# Designing a minibinder against Streptomyces SsgB

The target is the sporulation-specific cell division protein SsgB.

Target sequence: MPRPSTGAVNAELRALLVMPDGSVVPVSTRLGYRPDDPYAVRATFRLGGDRSVEWFFARELLRAGLLQPVGIGDVRLRPARHDGQHMVQIVLTPPAGRADLMFPWPVVTEFLQRTDAVVSPGTEHVHVDLDTQLMHLLAEH

Starting binder: SRREIFERLRRALEDYLRERYGRRYHVYLEYRESGTLYVEPSPQDISEEEFDRIVHRVLAEEMRRIRRELRRR

Predicted starting complex, target first:
């Protein structure tokens, strides 16, 4: 159970899942940001029923992807358009498969601006207690 | 295991430093009895402030990955 977090930022959006045949399926999605995990943005995709999938993005990777193609490994981002709408395309390639998603660019931009207000870029390290995080991780092994 | 966790953290730091600075670094990690994590690169050509930011970013991200992997099993 996550602790209540002062300054948590959340945004609800409808992502578009791009199917292999080129059609799109809307997916209810929540972006989350916590100051005590200041480098990451959590995306939660609701798949119907009680099923959901979480994916974490580096905040800076998401920011860069609003402007230009970026990414390494199993996450790549770029600006895109769909039916005249400004989007950010996100391609995920976990071992289990590939997912091609588009998020509304203005919603992601506003979300990132809100995260910047609670943790300014370049100050993330002030919000991280590595000693405590490591202690908990070692106790859980 | 604890040993596996430390090796993974060390490797993540060493990989990041190699990519950023273009040379191999040896990183010493020690979890002291006081509950303090001590981290030192070799060679020492990175400012303390810059290295502190790198350590926080890289270790926070890698520990998050490890934690998620353990919880999803």
């Amino acid at each position: 159970m996550p602790r209540p977090s002062t300054g948590a930022v959340n945004a609800e959006l409808r992502a578009l899942l791009v199917m292999p045949d080129g059609s799109v399926v809307p997916v209810s999605t929540r972006l989350g940001y916590r100051p005590d995990d200041p480098y990451a943005v959590r995306a939660t995709f609701r798949l119907g029923g009680d099923r959901s999938v979480e994916w974490f993005f580096a905040r800076e990777l998401l920011r860069a992807g609003l402007l230009q193609p970026v990414g390494i490994g199993d996450v790549r981002l770029r600006p895109a358009r769909h039916d005249g709408q400004h989007m950010v395309q996100i391609v995920l390639t976990p071992p289990a498969g590939r997912a091609d998603l588009m998020f509304p660019w203005p919603v992601v931009t506003e979300f990132l601006q809100r995260t910047d207000a609670v943790v300014s870029p370049g100050t993330e390290h002030v919000h991280v207690d590595l000693d405590t995080q490591l202690m908990h991780l070692l106790a859980e092994h | 295991s604890r040993r596996e966790i430390f090796e993974r953290l060390r490797r993540a730091l060493e990989d990041y430093l190699r990519e950023r600075y273009g040379r191999r670094y040896h990183v010493y990690l020690e979890y002291r009895e006081s509950g303090t994590l001590y981290v030192e690169p070799s060679p020492q050509d990175i400012s303390e402030e810059e290295f502190d930011r790198i350590v926080h970013r890289v270790l926070a991200e890698e520990m998050r990955r490890i934690r998620r992997e353990l919880r999803r099993r």

Nothing here was measured: all structures and outcomes are computed predictions.

## The two helices

After R57I+L59S, both in binder helix 2, the predicted interface is far less stable. R57 originally packs against target Y39 and makes a backbone hydrogen bond with it, while L59 meets target L130. The variant has no reliable pose, and either mutation could be responsible.

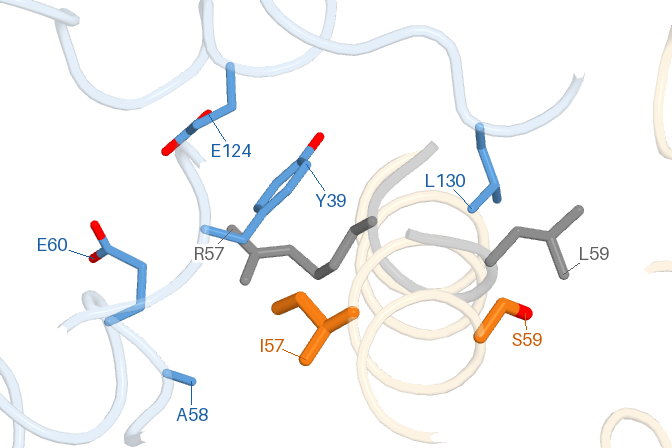
R57I+L59S near target Y39 and L130, with old side chains gray, new ones orange and target residues blue. Here and below, any dashes link polar atoms that lie close in one sampled model; the text goes by what most predictions agree on, which may be fewer bonds.

R57K alone is predicted to bind about as strongly as the starting design, which remains the working design. Lysine keeps the Y39 packing and replaces the hydrogen bond with a salt bridge to target E60, apparently an even trade.

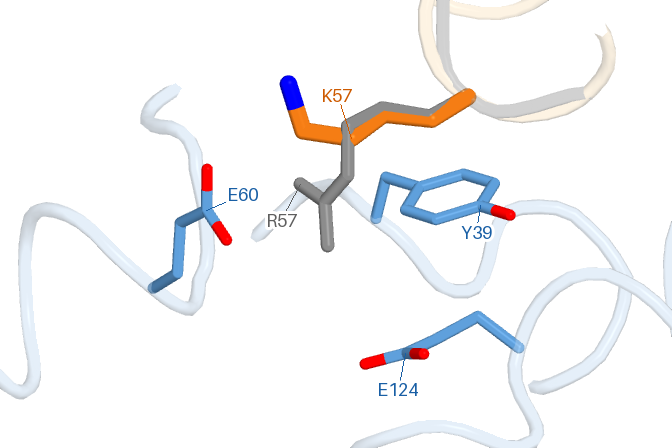
R57K with target Y39, E60 and E124.

With R2Q+L9S in helix 1, the modelled grip loosens greatly. Binder R2 lay against target L138, and L9 grazed target L134. No dependable pose emerges; serine may deprive the binder of hydrophobic support, but the two effects cannot be separated.

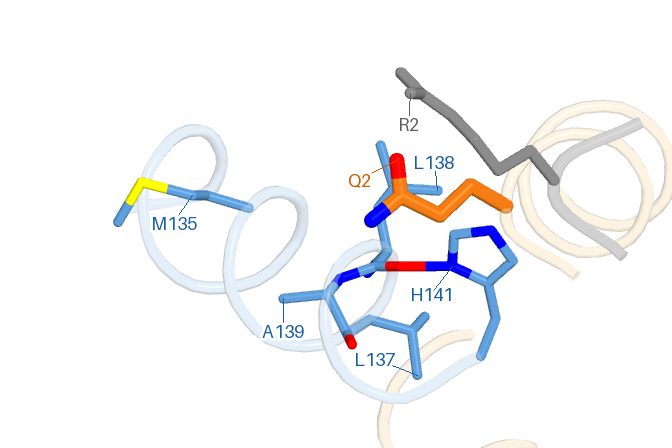
R2Q, overlaid on the earlier pose, near target L137 and L138.

For M63L+L70Y in helix 2, predicted affinity rises, making this the working design. Leucine only brushes target L130, Q133, L134 and L137, where methionine packed. The larger tyrosine at 70 turns a slight touch on target L137 into packing against L137 and H141. That added surface may help, though neither mutation is tried alone.

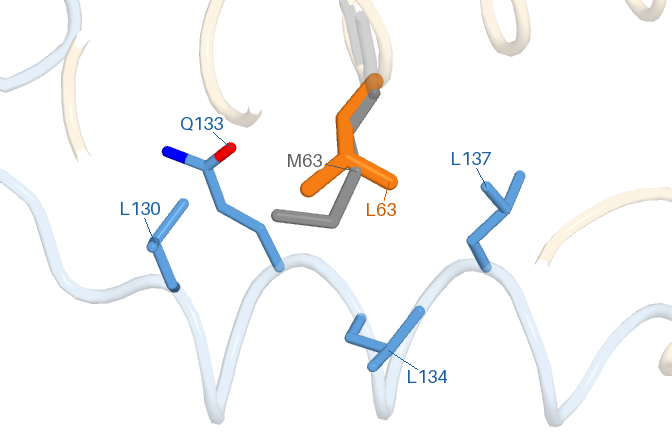
M63L among target L130, Q133, L134 and L137.

## Helix 2 around target H125, Y39 and F56

H56K leaves the interface plausibly as stable as before and is not kept. Like histidine, lysine packs against target H125, V128 and L130, presumably through its hydrocarbon stem. Binder L37 gains contact with L130, while binder A60 loses target Y39.

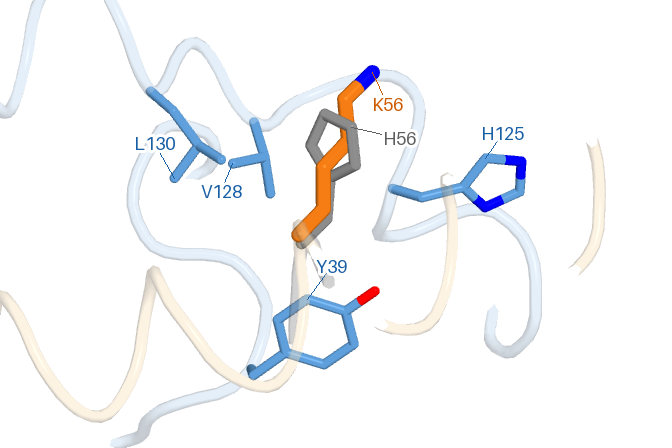
H56K beside target H125, V128 and L130.

The R53Y variant is expected to bind less strongly than the working design. Arginine rested on target H125; tyrosine instead meets target Y39, A40, F56, F57 and A58 and hydrogen-bonds to the F56 backbone. The binder shifts, gaining contacts with target D74 and E60, but its H56 leaves H125 and V128, and its R57 leaves Y39. The new contacts apparently do not repay those losses.

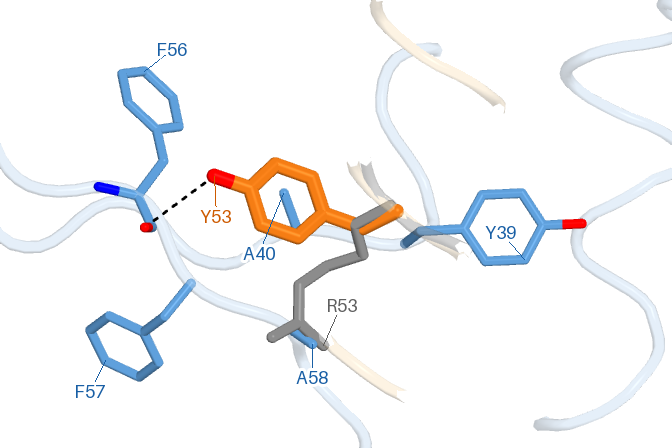
R53Y near target Y39 and F56, with the old binder overlaid on the new pose.

R68L tightens the predicted grip and joins the working design. Both side chains pack against target F56, so the contacts alone do not explain the gain. A nonpolar leucine probably suits an aromatic face better than a flexible, charged arginine does here.

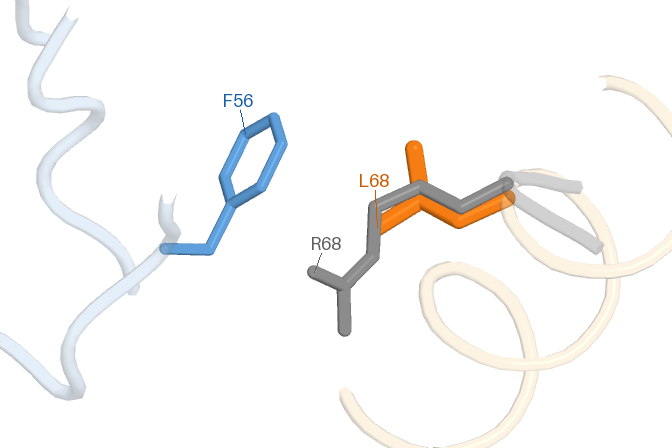
R68L beside target F56.

## The target's leucine patch and D37

Predicted affinity falls with Y31V+A60K. In strand 1, Y31 covered target L134, M135 and L138, whereas valine only skims the first two. In helix 2, lysine keeps alanine's Y39 contact, reaches target D37 and V128, and hydrogen-bonds to target Q133. Binder L9 also gains packing on L134. Losing the ring may outweigh these additions, although lysine could itself be unfavorable.

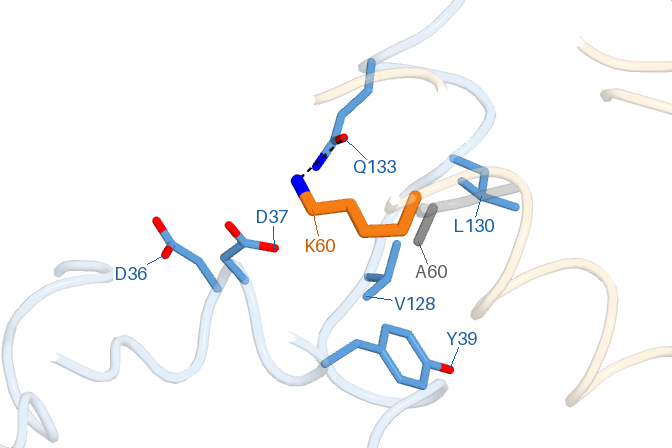
A60K near target D37, Y39, V128 and Q133.

After F6L+R64N, the modelled interface is much less stable. F6 in helix 1 packed against target L134 and L138; leucine holds no steady contact. R64 in helix 2 formed a salt bridge with target D37 and leaned on F56; asparagine meets only Y39. The binder shifts, and although its H56 gains hydrogen bonds to the target backbone, its L37 loses one to target D131.

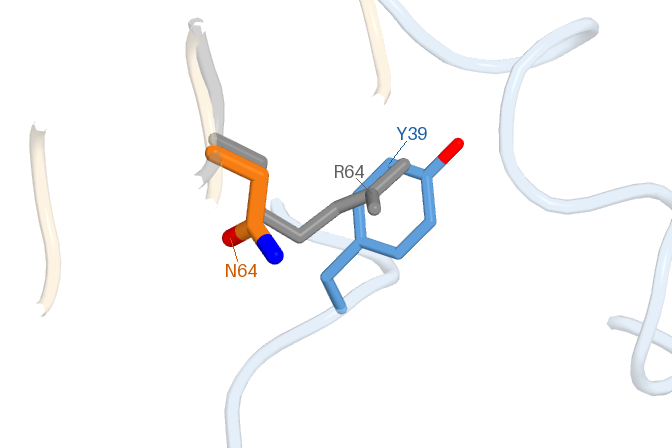
R64N near target Y39, with the old binder overlaid on the new pose.

H56W+R64K is predicted to bind far less strongly than the working design, with no reliable pose. Tryptophan may crowd the site at target H125, V128 and L130. Lysine preserves the charge at 64 but may lack arginine's reach toward target D37.

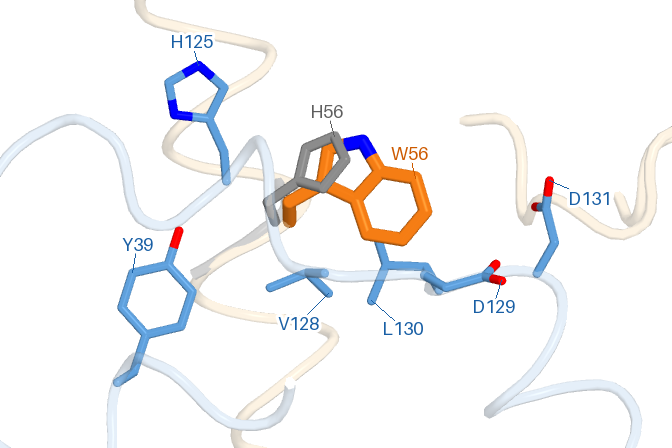
H56W, overlaid on the earlier pose, near target H125, V128 and L130.

With I5V+L63V, the computed grip loosens sharply and the binder cannot be placed with confidence. I5 in helix 1 packed against target L137, and L63 lightly touched the surface from target L130 to L137. Shortening both may leave this hydrophobic patch underfilled, and valine also favors helices less than leucine does.

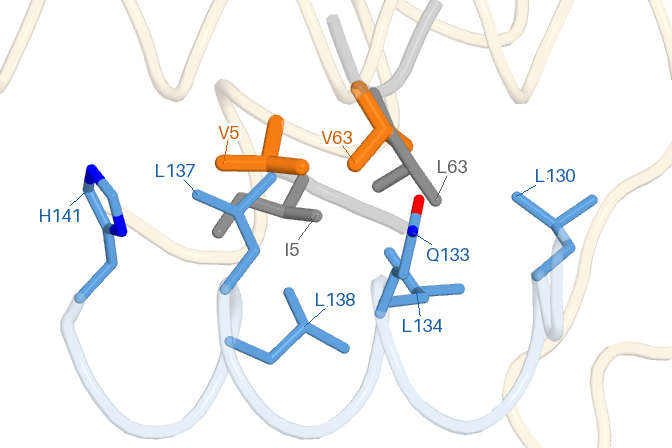
I5V+L63V facing target L130, L134, L137 and L138.

R64T alone sends predicted affinity far down, leaving no trustworthy pose. Short, neutral threonine cannot reproduce the salt bridge to target D37 and is unlikely to reach F56. This isolates R64 as important and suggests that its replacement also contributed to both earlier paired losses involving it.

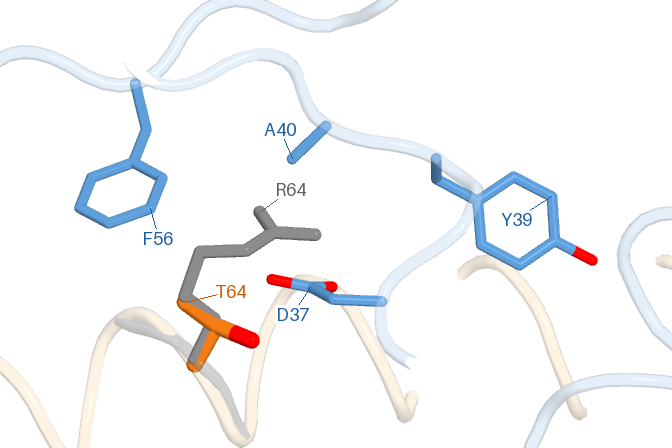
R64T, overlaid on the earlier pose, near target D37 and F56.

## Along helix 2 and across the strands

After R71V, near the end of helix 2, the interface is plausibly as stable as before, and the working design stays unchanged. Arginine only grazed target E54, so valine's lack of a steady contact seems to cost little.

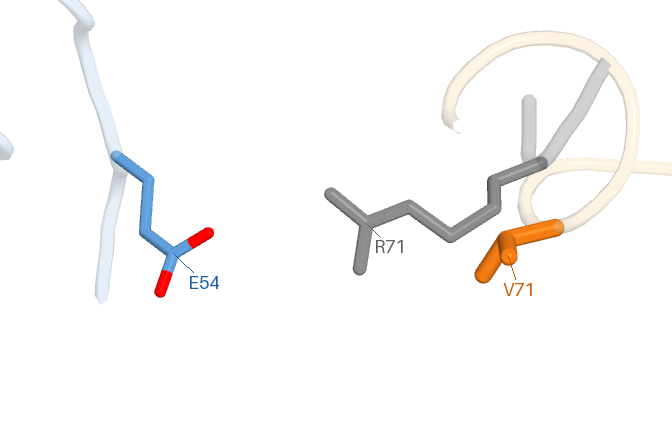
R71V near target E54.

The R57V variant is expected to bind much less strongly than the working design. R57 packed against target Y39, and with valine no convincing pose is found. Since lysine is tolerated, this position probably needs length, positive charge or both; branching close to the backbone may also strain the helix.

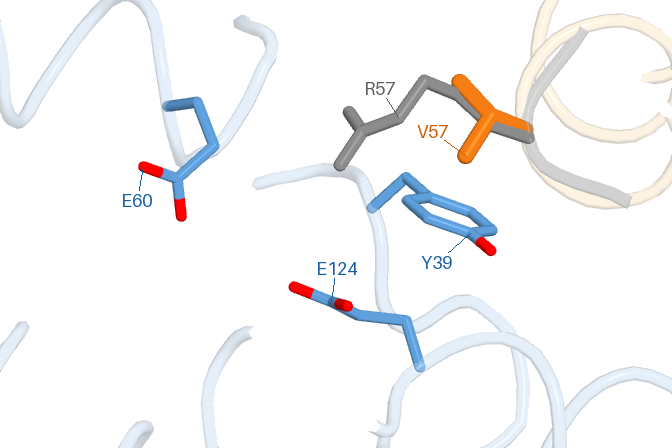
R57V, overlaid on the earlier pose, near target Y39 and E60.

L37Y+R67M greatly loosens the predicted grip, and the pose becomes uncertain. L37 in strand 2 packed against target L134 and made the backbone hydrogen bond with D131, while R67 in helix 2 hydrogen-bonded to target Q133. Tyrosine may be too bulky, and methionine cannot donate that side-chain bond; either could explain the loss.

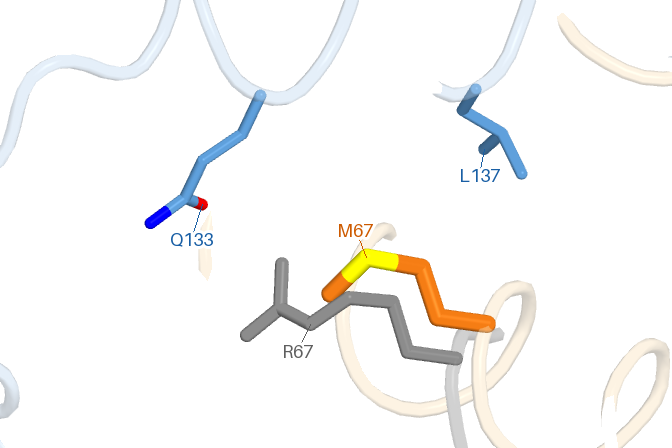
R67M near target Q133 and L137.

With Y31F+R57K, predicted affinity goes up, and both mutations enter the working design. Phenylalanine keeps the packing against target L134, M135 and L138, while lysine keeps Y39 and adds the salt bridge to target E60. R57K was neutral earlier, which hints that removing a hydroxyl beside nonpolar residues helps. However, the background has since changed, and Y31F is never tried alone.

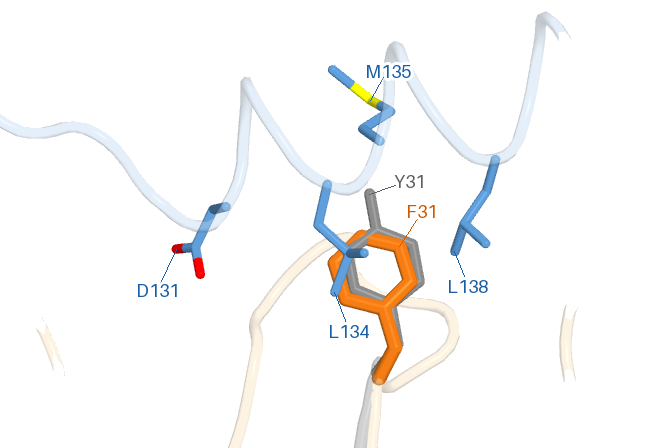
Y31F facing target L134, M135 and L138.

After I5F+K57M, the modelled interface is far less stable, with no dependable pose. Phenylalanine may overfill the space where I5 met target L137 and L138. Methionine retains length at 57 but cannot form the E60 salt bridge, which fits a need for charge without proving it.

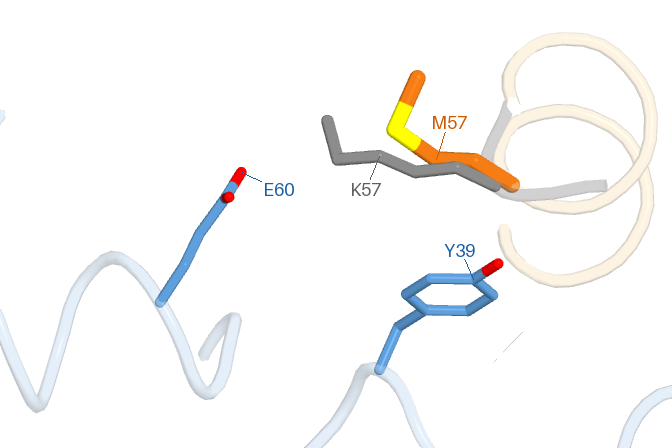
K57M, overlaid on the earlier pose, near target Y39 and E60.

## What the predictions favor

The best design carries Y31F+R57K+M63L+R68L+L70Y. It has a confidently modelled interface and is predicted to bind far better than the starting binder.

Final binder: SRREIFERLRRALEDYLRERYGRRYHVYLEFRESGTLYVEPSPQDISEEEFDRIVHKVLAEELRRIRLEYRRR

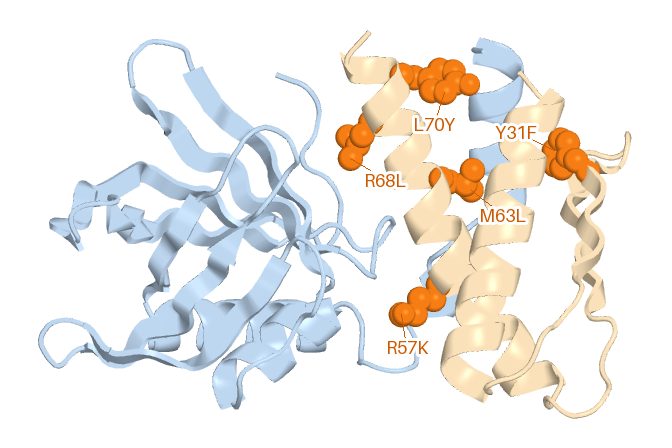
The final complex, with target pale blue, binder pale orange and mutated side chains as orange spheres.

The predictions favor nonpolar cover for the target's L130, L134, M135, L137 and L138. Binder I5, F6, F31, L37, L59 and I66 supply most of it, with the L37 backbone bonding to target D131. Leucine at binder position 68 suits target F56, and Y70 extends the interface to target H141.

They also favor long, positive side chains on helix 2: arginine at 64 for target D37 and F56, and lysine or arginine at 57 for target Y39, with lysine reaching E60. Binder R53 and either histidine or lysine at 56 sit against target H125, while R67 bonds to target Q133. Binder R71 pairs with target E54 in the final model, although it seemed dispensable earlier.

The clearest mutations to avoid are short, branched residues at 57 or 64 and a pose-shifting tyrosine at 53. Shrinking the binder's hydrophobic residues or adding bulky rings at 5, 37 or 56 also looks unfavorable, though that evidence comes only from paired mutations.